Designing a nanobody against amoebiasin-1

A tryptophan in a loop marks this site on the putative amoebiasin-1 of Entamoeba invadens. With it come a short helical stretch and strands bearing a methionine and aspartates. Every structure and outcome here is computed, and none has been measured in an experiment.

Target sequence: MSLTEKNNGQTIQMTFGQKQKITLNGNPTTGYSWMVIESTGVTADIDYVQDPCEPGMCGVPGTYTITLTATQRGEGQIVLAYKRAWETKAPASKFSLKLSIL

Starting nanobody: QVQLQESGGGLVQAGGSLRLSCAASGSTSRINYRGWYRQAPGKQRELVAVIGRGFTFYADSVKGRFTISRDNAKNTVYLQMDSLRPEDTAVYYCNALSLRYIYKEYWGQGTQVTVSS

This is the structural model for those sequences.
């Protein structure tokens, strides 16, 4: 069961060692990528799958899957930013969760 | 670990061309972006070009003169530099960015490009 943009800013309960999926849209052909900017009590593994496209028509959006693994009991957090990694300006979007890890 | 090695720098007359190479080795399958930066004496390092999946970007100062490309079979990124100017004189660095886990940057040692008038 995967969280989405609709869960942004929510508090989520996890148990130690639990994995939680987050699914976010993005298009790295624009230079923008989801990346971790803060991670407490969890580790994150970010993977990208481009939506199917016709040969020569690639450049379409795809799906980022972020898999959290709870590594520390207590209060935790994950903050993701959608930005060009080499730029210092504010991200185009953020996604965050507060975590209660039992 | 990712290791980067630049080559192809040197001395060239204004109006000339050089091709820089950046070979990557190690755990390269997770690299999201490769780029070229440059640093002239007494100045801050500045972005020259970036390449990613279906994406290229060029600084305004080099657009139309420089071309970034890659050969995935050789894990090598290139910077073709045409119509060189004295202002392009700098140490050129390649880098690689990994965004899969915690953000990581990898840098090469640099290669000198000198453009004489």
């Amino acid at each position: 069961m995967s969280l989405t943009e609709k869960n942004n800013g929510q508090t989520i309960q996890m148990t130690f060692g639990q994995k939680q999926k987050i699914t976010l849209n993005g298009n790295p052909t624009t230079g923008y990528s989801w990346m971790v900017i803060e991670s407490t009590g969890v580790t994150a593994d970010i993977d990208y799958v481009q939506d199917p496209c016709e040969p020569g028509m690639c450049g379409v959006p795809g799906t980022y899957t972020i898999t959290l693994t709870a590594t520390q009991r207590g209060e935790g957090q994950i903050v993701l930013a959608y930005k060009r990694a080499w730029e210092t300006k504010a991200p185009a979007s953020k996604f965050s969760l507060k975590l209660s890890i039992l | 670990q990712v290791q980067l090695q630049e080559s192809g720098g040197g001395l060239v007359q204004a109006g000339g061309s050089l091709r820089l190479s950046c070979a990557a080795s190690g755990s390269t399958s997770r690299i999201n972006y490769r780029g070229w930066y440059r640093q002239a004496p007494g100045k801050q390092r500045e972005l020259v070009a970036v390449i990613g999946r279906g994406f290229t970007f060029y600084a305004d100062s080099v657009k139309g003169r420089f071309t970034i490309s890659r050969d995935n079979a050789k894990n090598t990124v290139y910077l073709q530099m045409d119509s060189l100017r004295p202002e392009d004189t700098a140490v050129y660095y390649c880098n690689a960015l990994s965004l899969r886990y915690i953000y990581k940057e990898y840098w090469g040692q640099g290669t000198q490009v000198t453009v004489s008038s």

Numbering runs sequentially along each chain rather than by an antibody scheme. At the start, the binder's CDR1 and CDR2 meet the target's Trp86 and Thr29 to Gly31, while CDR3 reaches the target's Met35 and Asp45. Each candidate carries one binder edit and is compared with the parent, the best design so far.

Is L99I, in CDR3, favourable or unfavourable for binding? Result: Unfavourable, as predicted here. Leu99 rests against the target's Met35 and Ala85, while isoleucine keeps only Met35. The binder's Arg100 gains a hydrogen bond to the backbone of target Ile46, but its Tyr33 stops packing on target Gly31. Isoleucine branches closer to the backbone, which may fit less well.

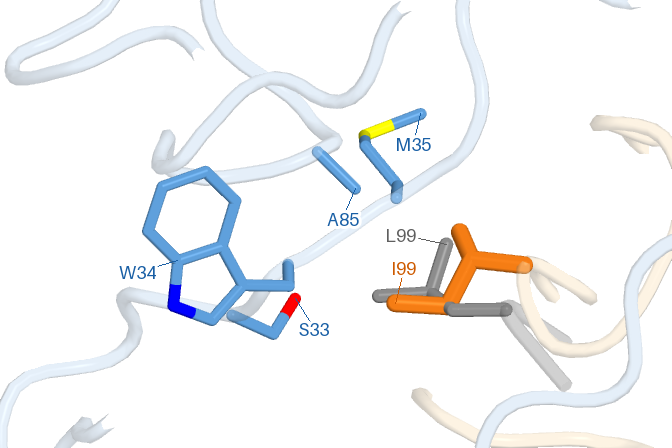
L99I near the target's Met35 and Ala85, with the old side chain gray, the new one orange and target residues blue. The close-ups each come from a single predicted structure, whose polar contacts are dashed; the description keeps to bonds found in a majority of the models.

How does R100K, also in CDR3, stack up against the parent? Result: It comes out ahead in predicted binding. Arginine forms a salt bridge with the target's Asp45 and a backbone-to-backbone hydrogen bond with Ile46. Lysine keeps these, adds a salt bridge to Asp47 and makes a further hydrogen bond to the Ile46 backbone. Its compact charged tip seems well placed between the aspartates. R100K is carried forward.

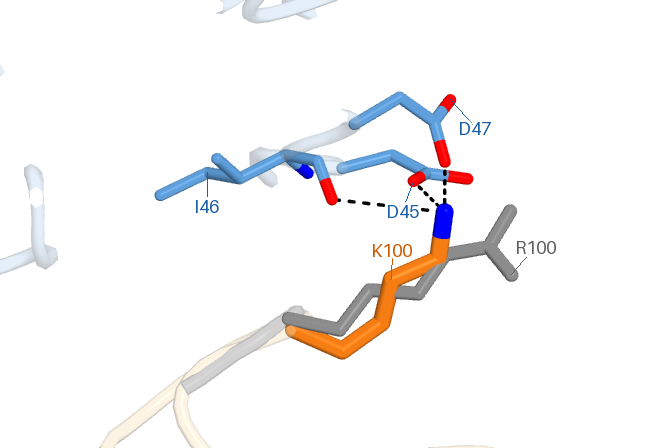
R100K with the target's Asp45, Ile46 and Asp47.

Does G54Y, in CDR2, outperform the parent? Result: No, it is predicted to bind less well. Glycine only grazes the target's Thr29, whereas tyrosine lies against Pro28, Thr29 and Tyr48. The binder's Tyr33 gains target Ala85 and its Phe57 gains Trp86. However, Tyr33 loses its packing and hydrogen bond with target Gly31, and binder Arg53 leaves Tyr48. These losses appear to outweigh the added surface.

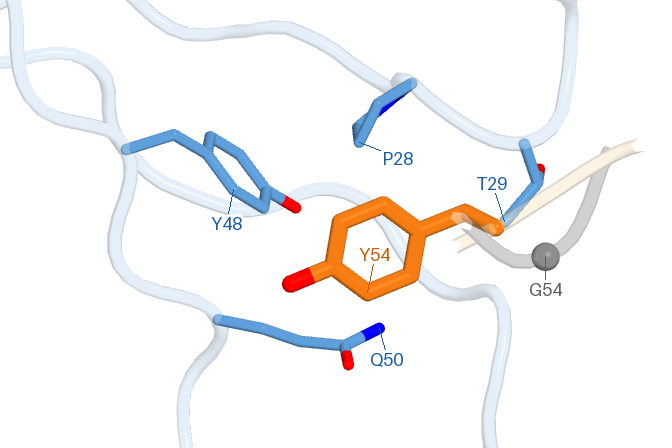
G54Y with the target's Pro28, Thr29 and Tyr48.

With Lys100 now next door, is L99I favourable or unfavourable? Result: Strongly unfavourable for predicted binding. The side chain again keeps the target's Met35 and gives up Ala85, and binder Tyr33 comes off target Gly31. This time no new contact compensates.

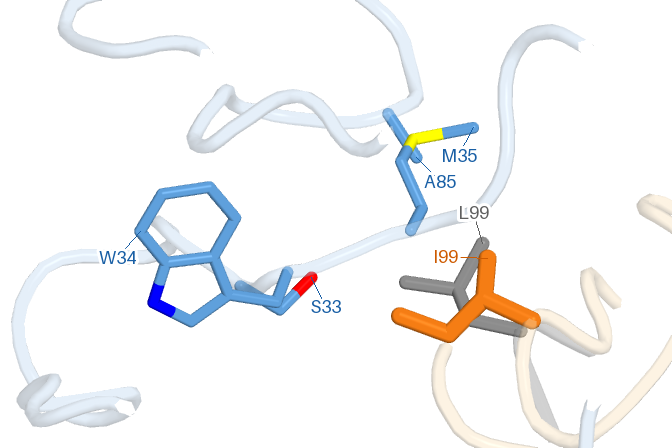
L99I with the target's Ser33, Met35 and Ala85.

How does F55V, in CDR2, compare with the parent? Result: It falls behind in modelled binding. The phenylalanine ring spans the target's Thr29, Thr30, Gly31, Arg84 and Trp86, but valine reaches only Thr29 and Gly31. Binder Arg53 trades target Tyr48 for Pro28 and hydrogen bonds to Ser33 and Tyr64, while binder Tyr33 and Tyr103 lose packing. Valine is probably too short to bridge the helical stretch and the tryptophan loop.

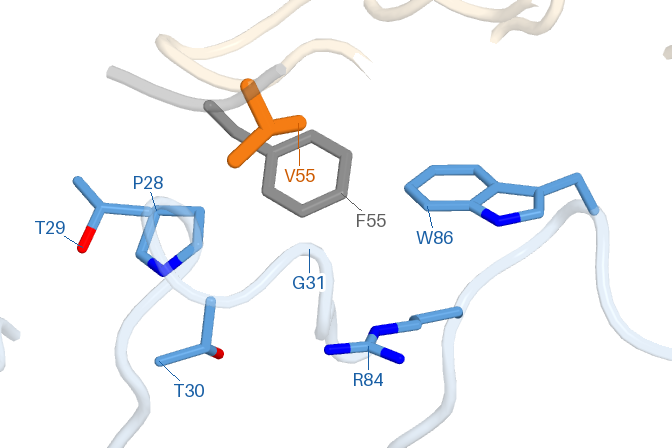
F55V with the target's Thr29, Thr30, Gly31, Arg84 and Trp86.

Does the CDR2 edit G54S beat the parent? Result: No, its predicted binding is far weaker. Like glycine, serine hardly meets the target's Thr29. Meanwhile the binder's Tyr33, Arg53 and Phe55 lose their packing on target Gly31, Tyr48 and Arg84, respectively. Glycine may permit a loop shape that a side chain disturbs, and serine offers nothing in return.

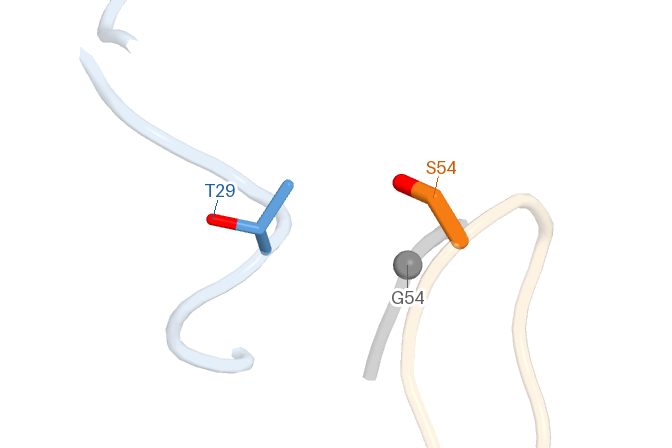
G54S beside the target's Thr29.

Is F55Y, in CDR2, favourable or unfavourable? Result: Favourable, according to the prediction. Tyrosine preserves the ring's packing on the target's Thr29, Thr30, Gly31 and Trp86, though it lets go of Arg84. No hydrogen bond appears for the added hydroxyl, so the contacts do not explain the gain. F55Y joins R100K in the parent.

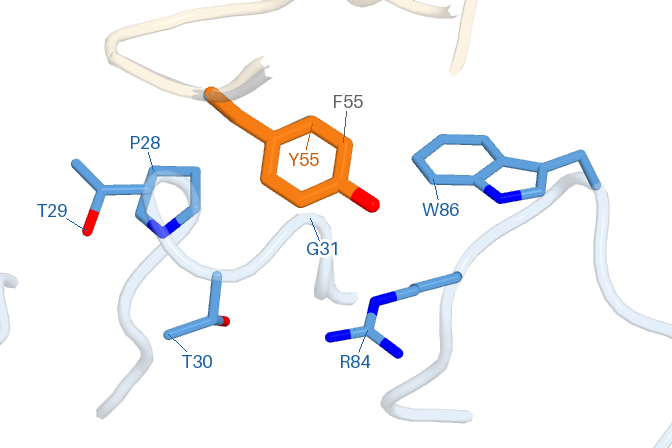
F55Y with the target's Thr29, Thr30, Gly31, Arg84 and Trp86.

How does G54Y fare with Tyr55 as its neighbour? Result: Predicted binding is roughly level with the parent. The new ring again covers the target's Pro28, Thr29 and Tyr48, and binder Leu97 picks up Trp86. In exchange, binder Tyr55 loses target Thr29, Tyr33 loses packing on Gly31, and Arg53 loses its hydrogen bond to Gln50. The gains and losses seem to cancel, and Gly54 stays.

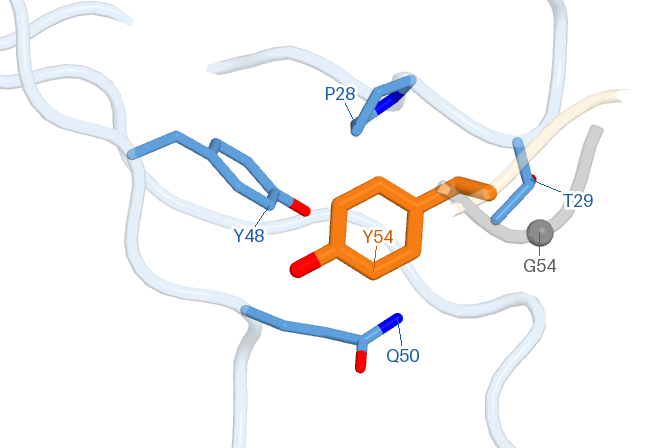
G54Y with the target's Pro28, Thr29, Tyr48 and Gln50.

Does L99I outperform the parent that carries Tyr55? Result: No, it is expected to bind much less well. In this comparison leucine and isoleucine both pack only on the target's Met35. The contacts leave the drop unexplained, so losing Ala85 cannot be the whole problem with isoleucine.

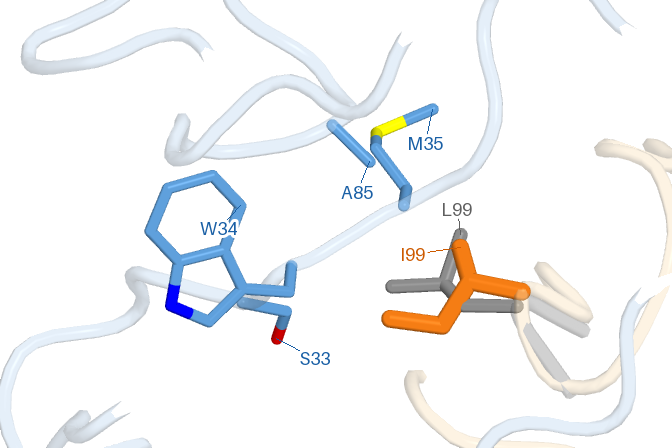
L99I with the target's Trp34, Met35 and Ala85.

Is R30H, in CDR1, favourable or unfavourable? Result: Favourable in the computed comparison. Neither arginine nor histidine makes lasting contact with the target, and the only contact change is that binder Arg53 loses its hydrogen bond to target Gln50. An indirect effect on loop shape or charge is possible, but the contacts give no reason. R30H is carried forward.

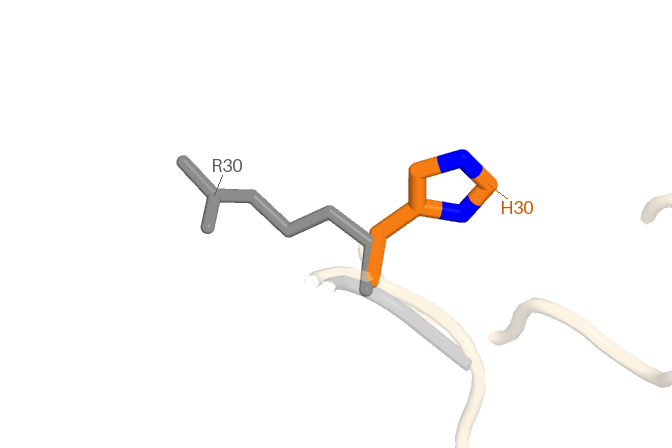
R30H, with no target residue close enough to be drawn.

Where does L99I stand against the parent that now includes His30? Result: Far behind in predicted binding. Leucine touches the target's Met35 and Ala85, while isoleucine touches Met35 and Ser33. The two are equal in size and similarly hydrophobic, so their repeated difference points to shape.

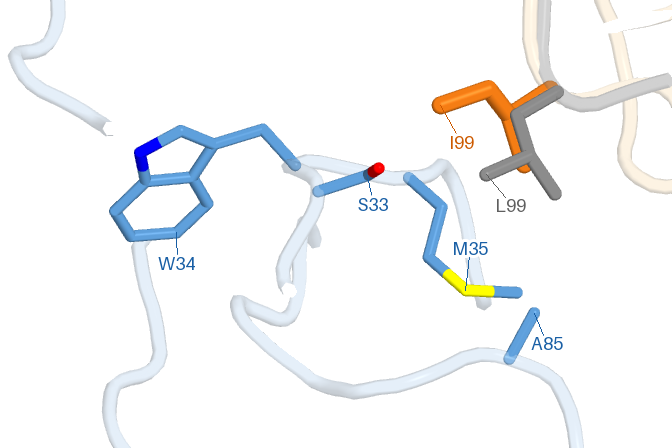
L99I with the target's Ser33, Met35 and Ala85.

Does G54Y outperform this same parent? Result: No, the two are predicted to perform alike. Tyrosine extends glycine's faint touch on the target's Thr29 into packing on Pro28, Thr29 and Tyr48, and binder Leu97 gains Ala85. Binder Tyr33 and Tyr55 again lose packing on target Gly31 and Thr29, respectively. The ring seems to win its contacts at its neighbours' expense, and the edit is not kept.

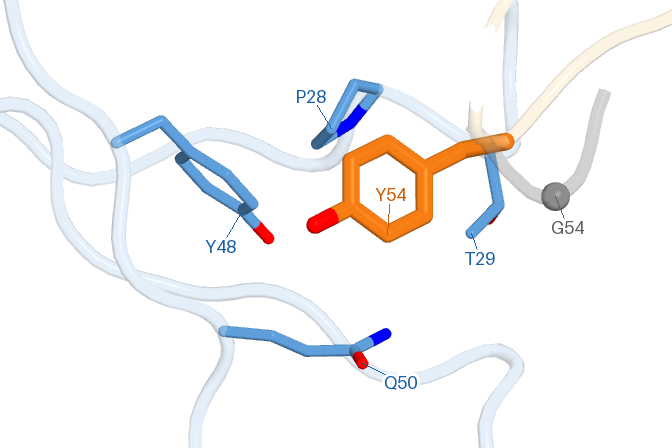
G54Y with the target's Pro28, Thr29 and Tyr48.

Is Y55V, in CDR2, favourable or unfavourable? Result: Unfavourable for modelled binding. Valine holds the target's Thr29 but gives up Thr30, Gly31 and Trp86, and binder Tyr33 also slips off Gly31. The binder's Arg53, Phe57 and Leu97 find new contacts with target Ser33, Trp86 and Ala85, apparently too little to replace an aromatic ring.

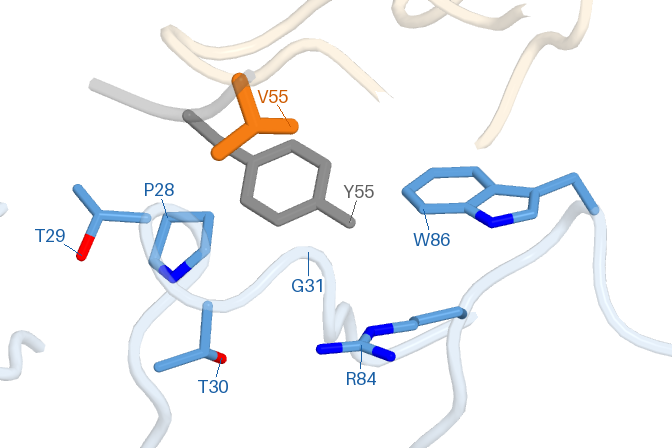
Y55V with the target's Thr29, Thr30, Gly31 and Trp86.

How does L99F, in CDR3, measure up to the parent? Result: It trails in predicted binding. Phenylalanine retains the target's Met35 and Ala85 and adds Ser33. Binder Tyr33 gains a hydrogen bond to the backbone of target Pro28, and Leu97 gains Trp86, but binder Tyr103 loses Met35. The larger ring may crowd that neighbour, again suggesting that leucine's shape suits this spot.

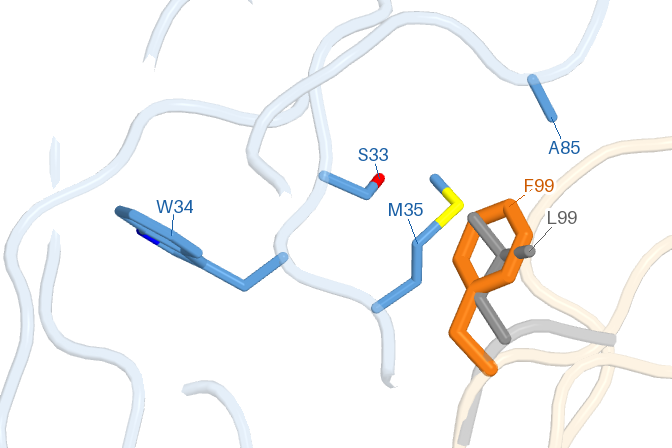
L99F with the target's Ser33, Met35 and Ala85.

Does V50I, in CDR2, improve on the parent? Result: No, predicted binding is about the same. Valine and isoleucine both rest on the target's Trp86, and binder Arg53 regains its hydrogen bond to target Gln50. The extra carbon seems tolerated without being useful, so Val50 stays.

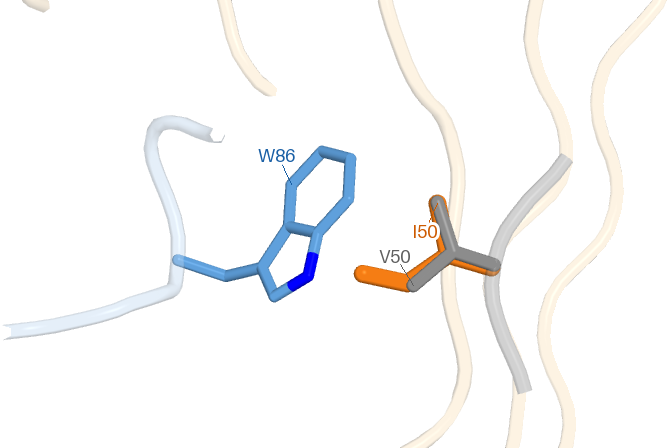
V50I beside the target's Trp86.

Is L97D, in CDR3, favourable or unfavourable? Result: Strongly unfavourable in the prediction. Leucine only brushes the target's Ala85 and Trp86, yet with aspartate the complex cannot be modelled with confidence, so no new contacts can be described. A plausible cause is the cost of burying a negative charge beside these nonpolar residues.

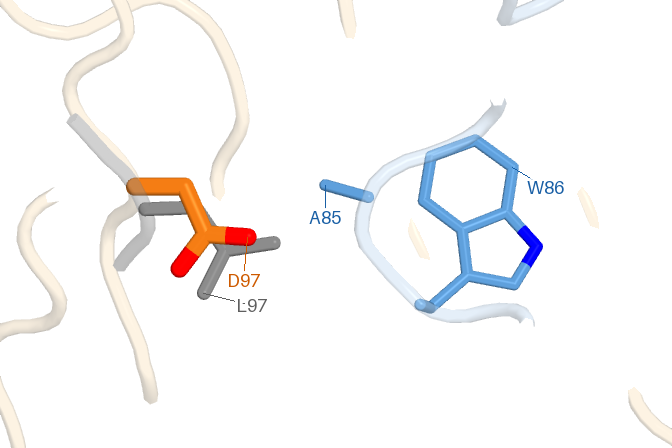
L97D with the target's Ala85 and Trp86.

How does Y103W, in CDR3, stack up against the parent? Result: Far behind in expected binding. Tyrosine packs against the target's Met35, whereas tryptophan loses it and only skims Val36. Binder Leu97 gains target Ala85, but the bulkier ring probably cannot settle where tyrosine does.

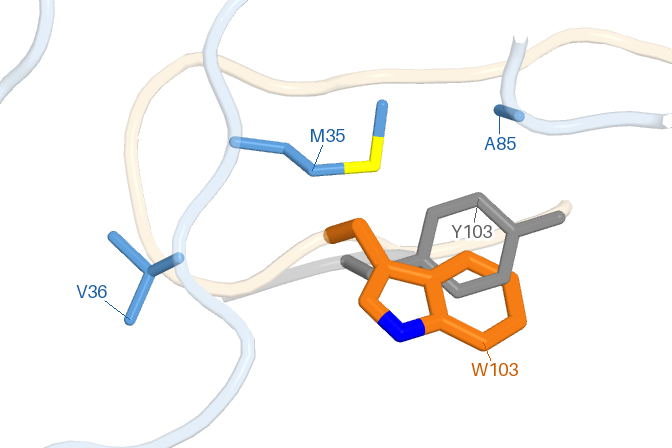
Y103W with the target's Met35, Val36 and Ala85.

The best design overall combines R100K, F55Y and R30H. It is predicted to bind far better than the start, and its interface is modelled with confidence.

Final nanobody: QVQLQESGGGLVQAGGSLRLSCAASGSTSHINYRGWYRQAPGKQRELVAVIGRGYTFYADSVKGRFTISRDNAKNTVYLQMDSLRPEDTAVYYCNALSLKYIYKEYWGQGTQVTVSS

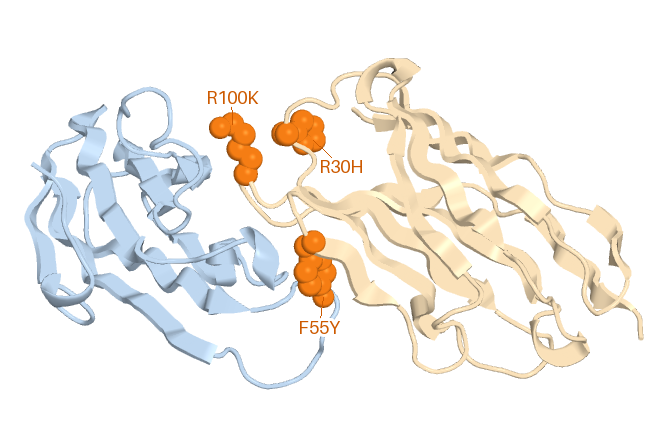
The whole final complex, with the target pale blue, the binder pale orange and the side chains that differ from the start as orange spheres.

The predictions favour a binder that surrounds the target's Trp86 with nonpolar and aromatic side chains, here Tyr33, framework Leu47, Val50 and Tyr55. Binder position 55 wants a ring, preferably tyrosine, spanning target Thr29 to Gly31 and Trp86, while position 50 accepts valine or isoleucine. Binder Tyr33 also hydrogen bonds to target Ser33 and the Gly31 backbone, though it is never itself edited.

In CDR3, the predictions favour leucine at 99 and tyrosine at 103 against the target's Met35. They prefer lysine at 100, pairing with target Asp45 and Asp47 and bonding to the Ile46 backbone, with binder Tyr101 lying against Asp45. Away from direct contact, histidine is preferred to arginine at binder position 30, for unclear reasons.

The predictions argue against isoleucine or phenylalanine at binder position 99, valine at 55, aspartate at 97 and tryptophan at 103. Position 54 is best left as glycine, since serine is costly and tyrosine at most breaks even despite touching more of the target.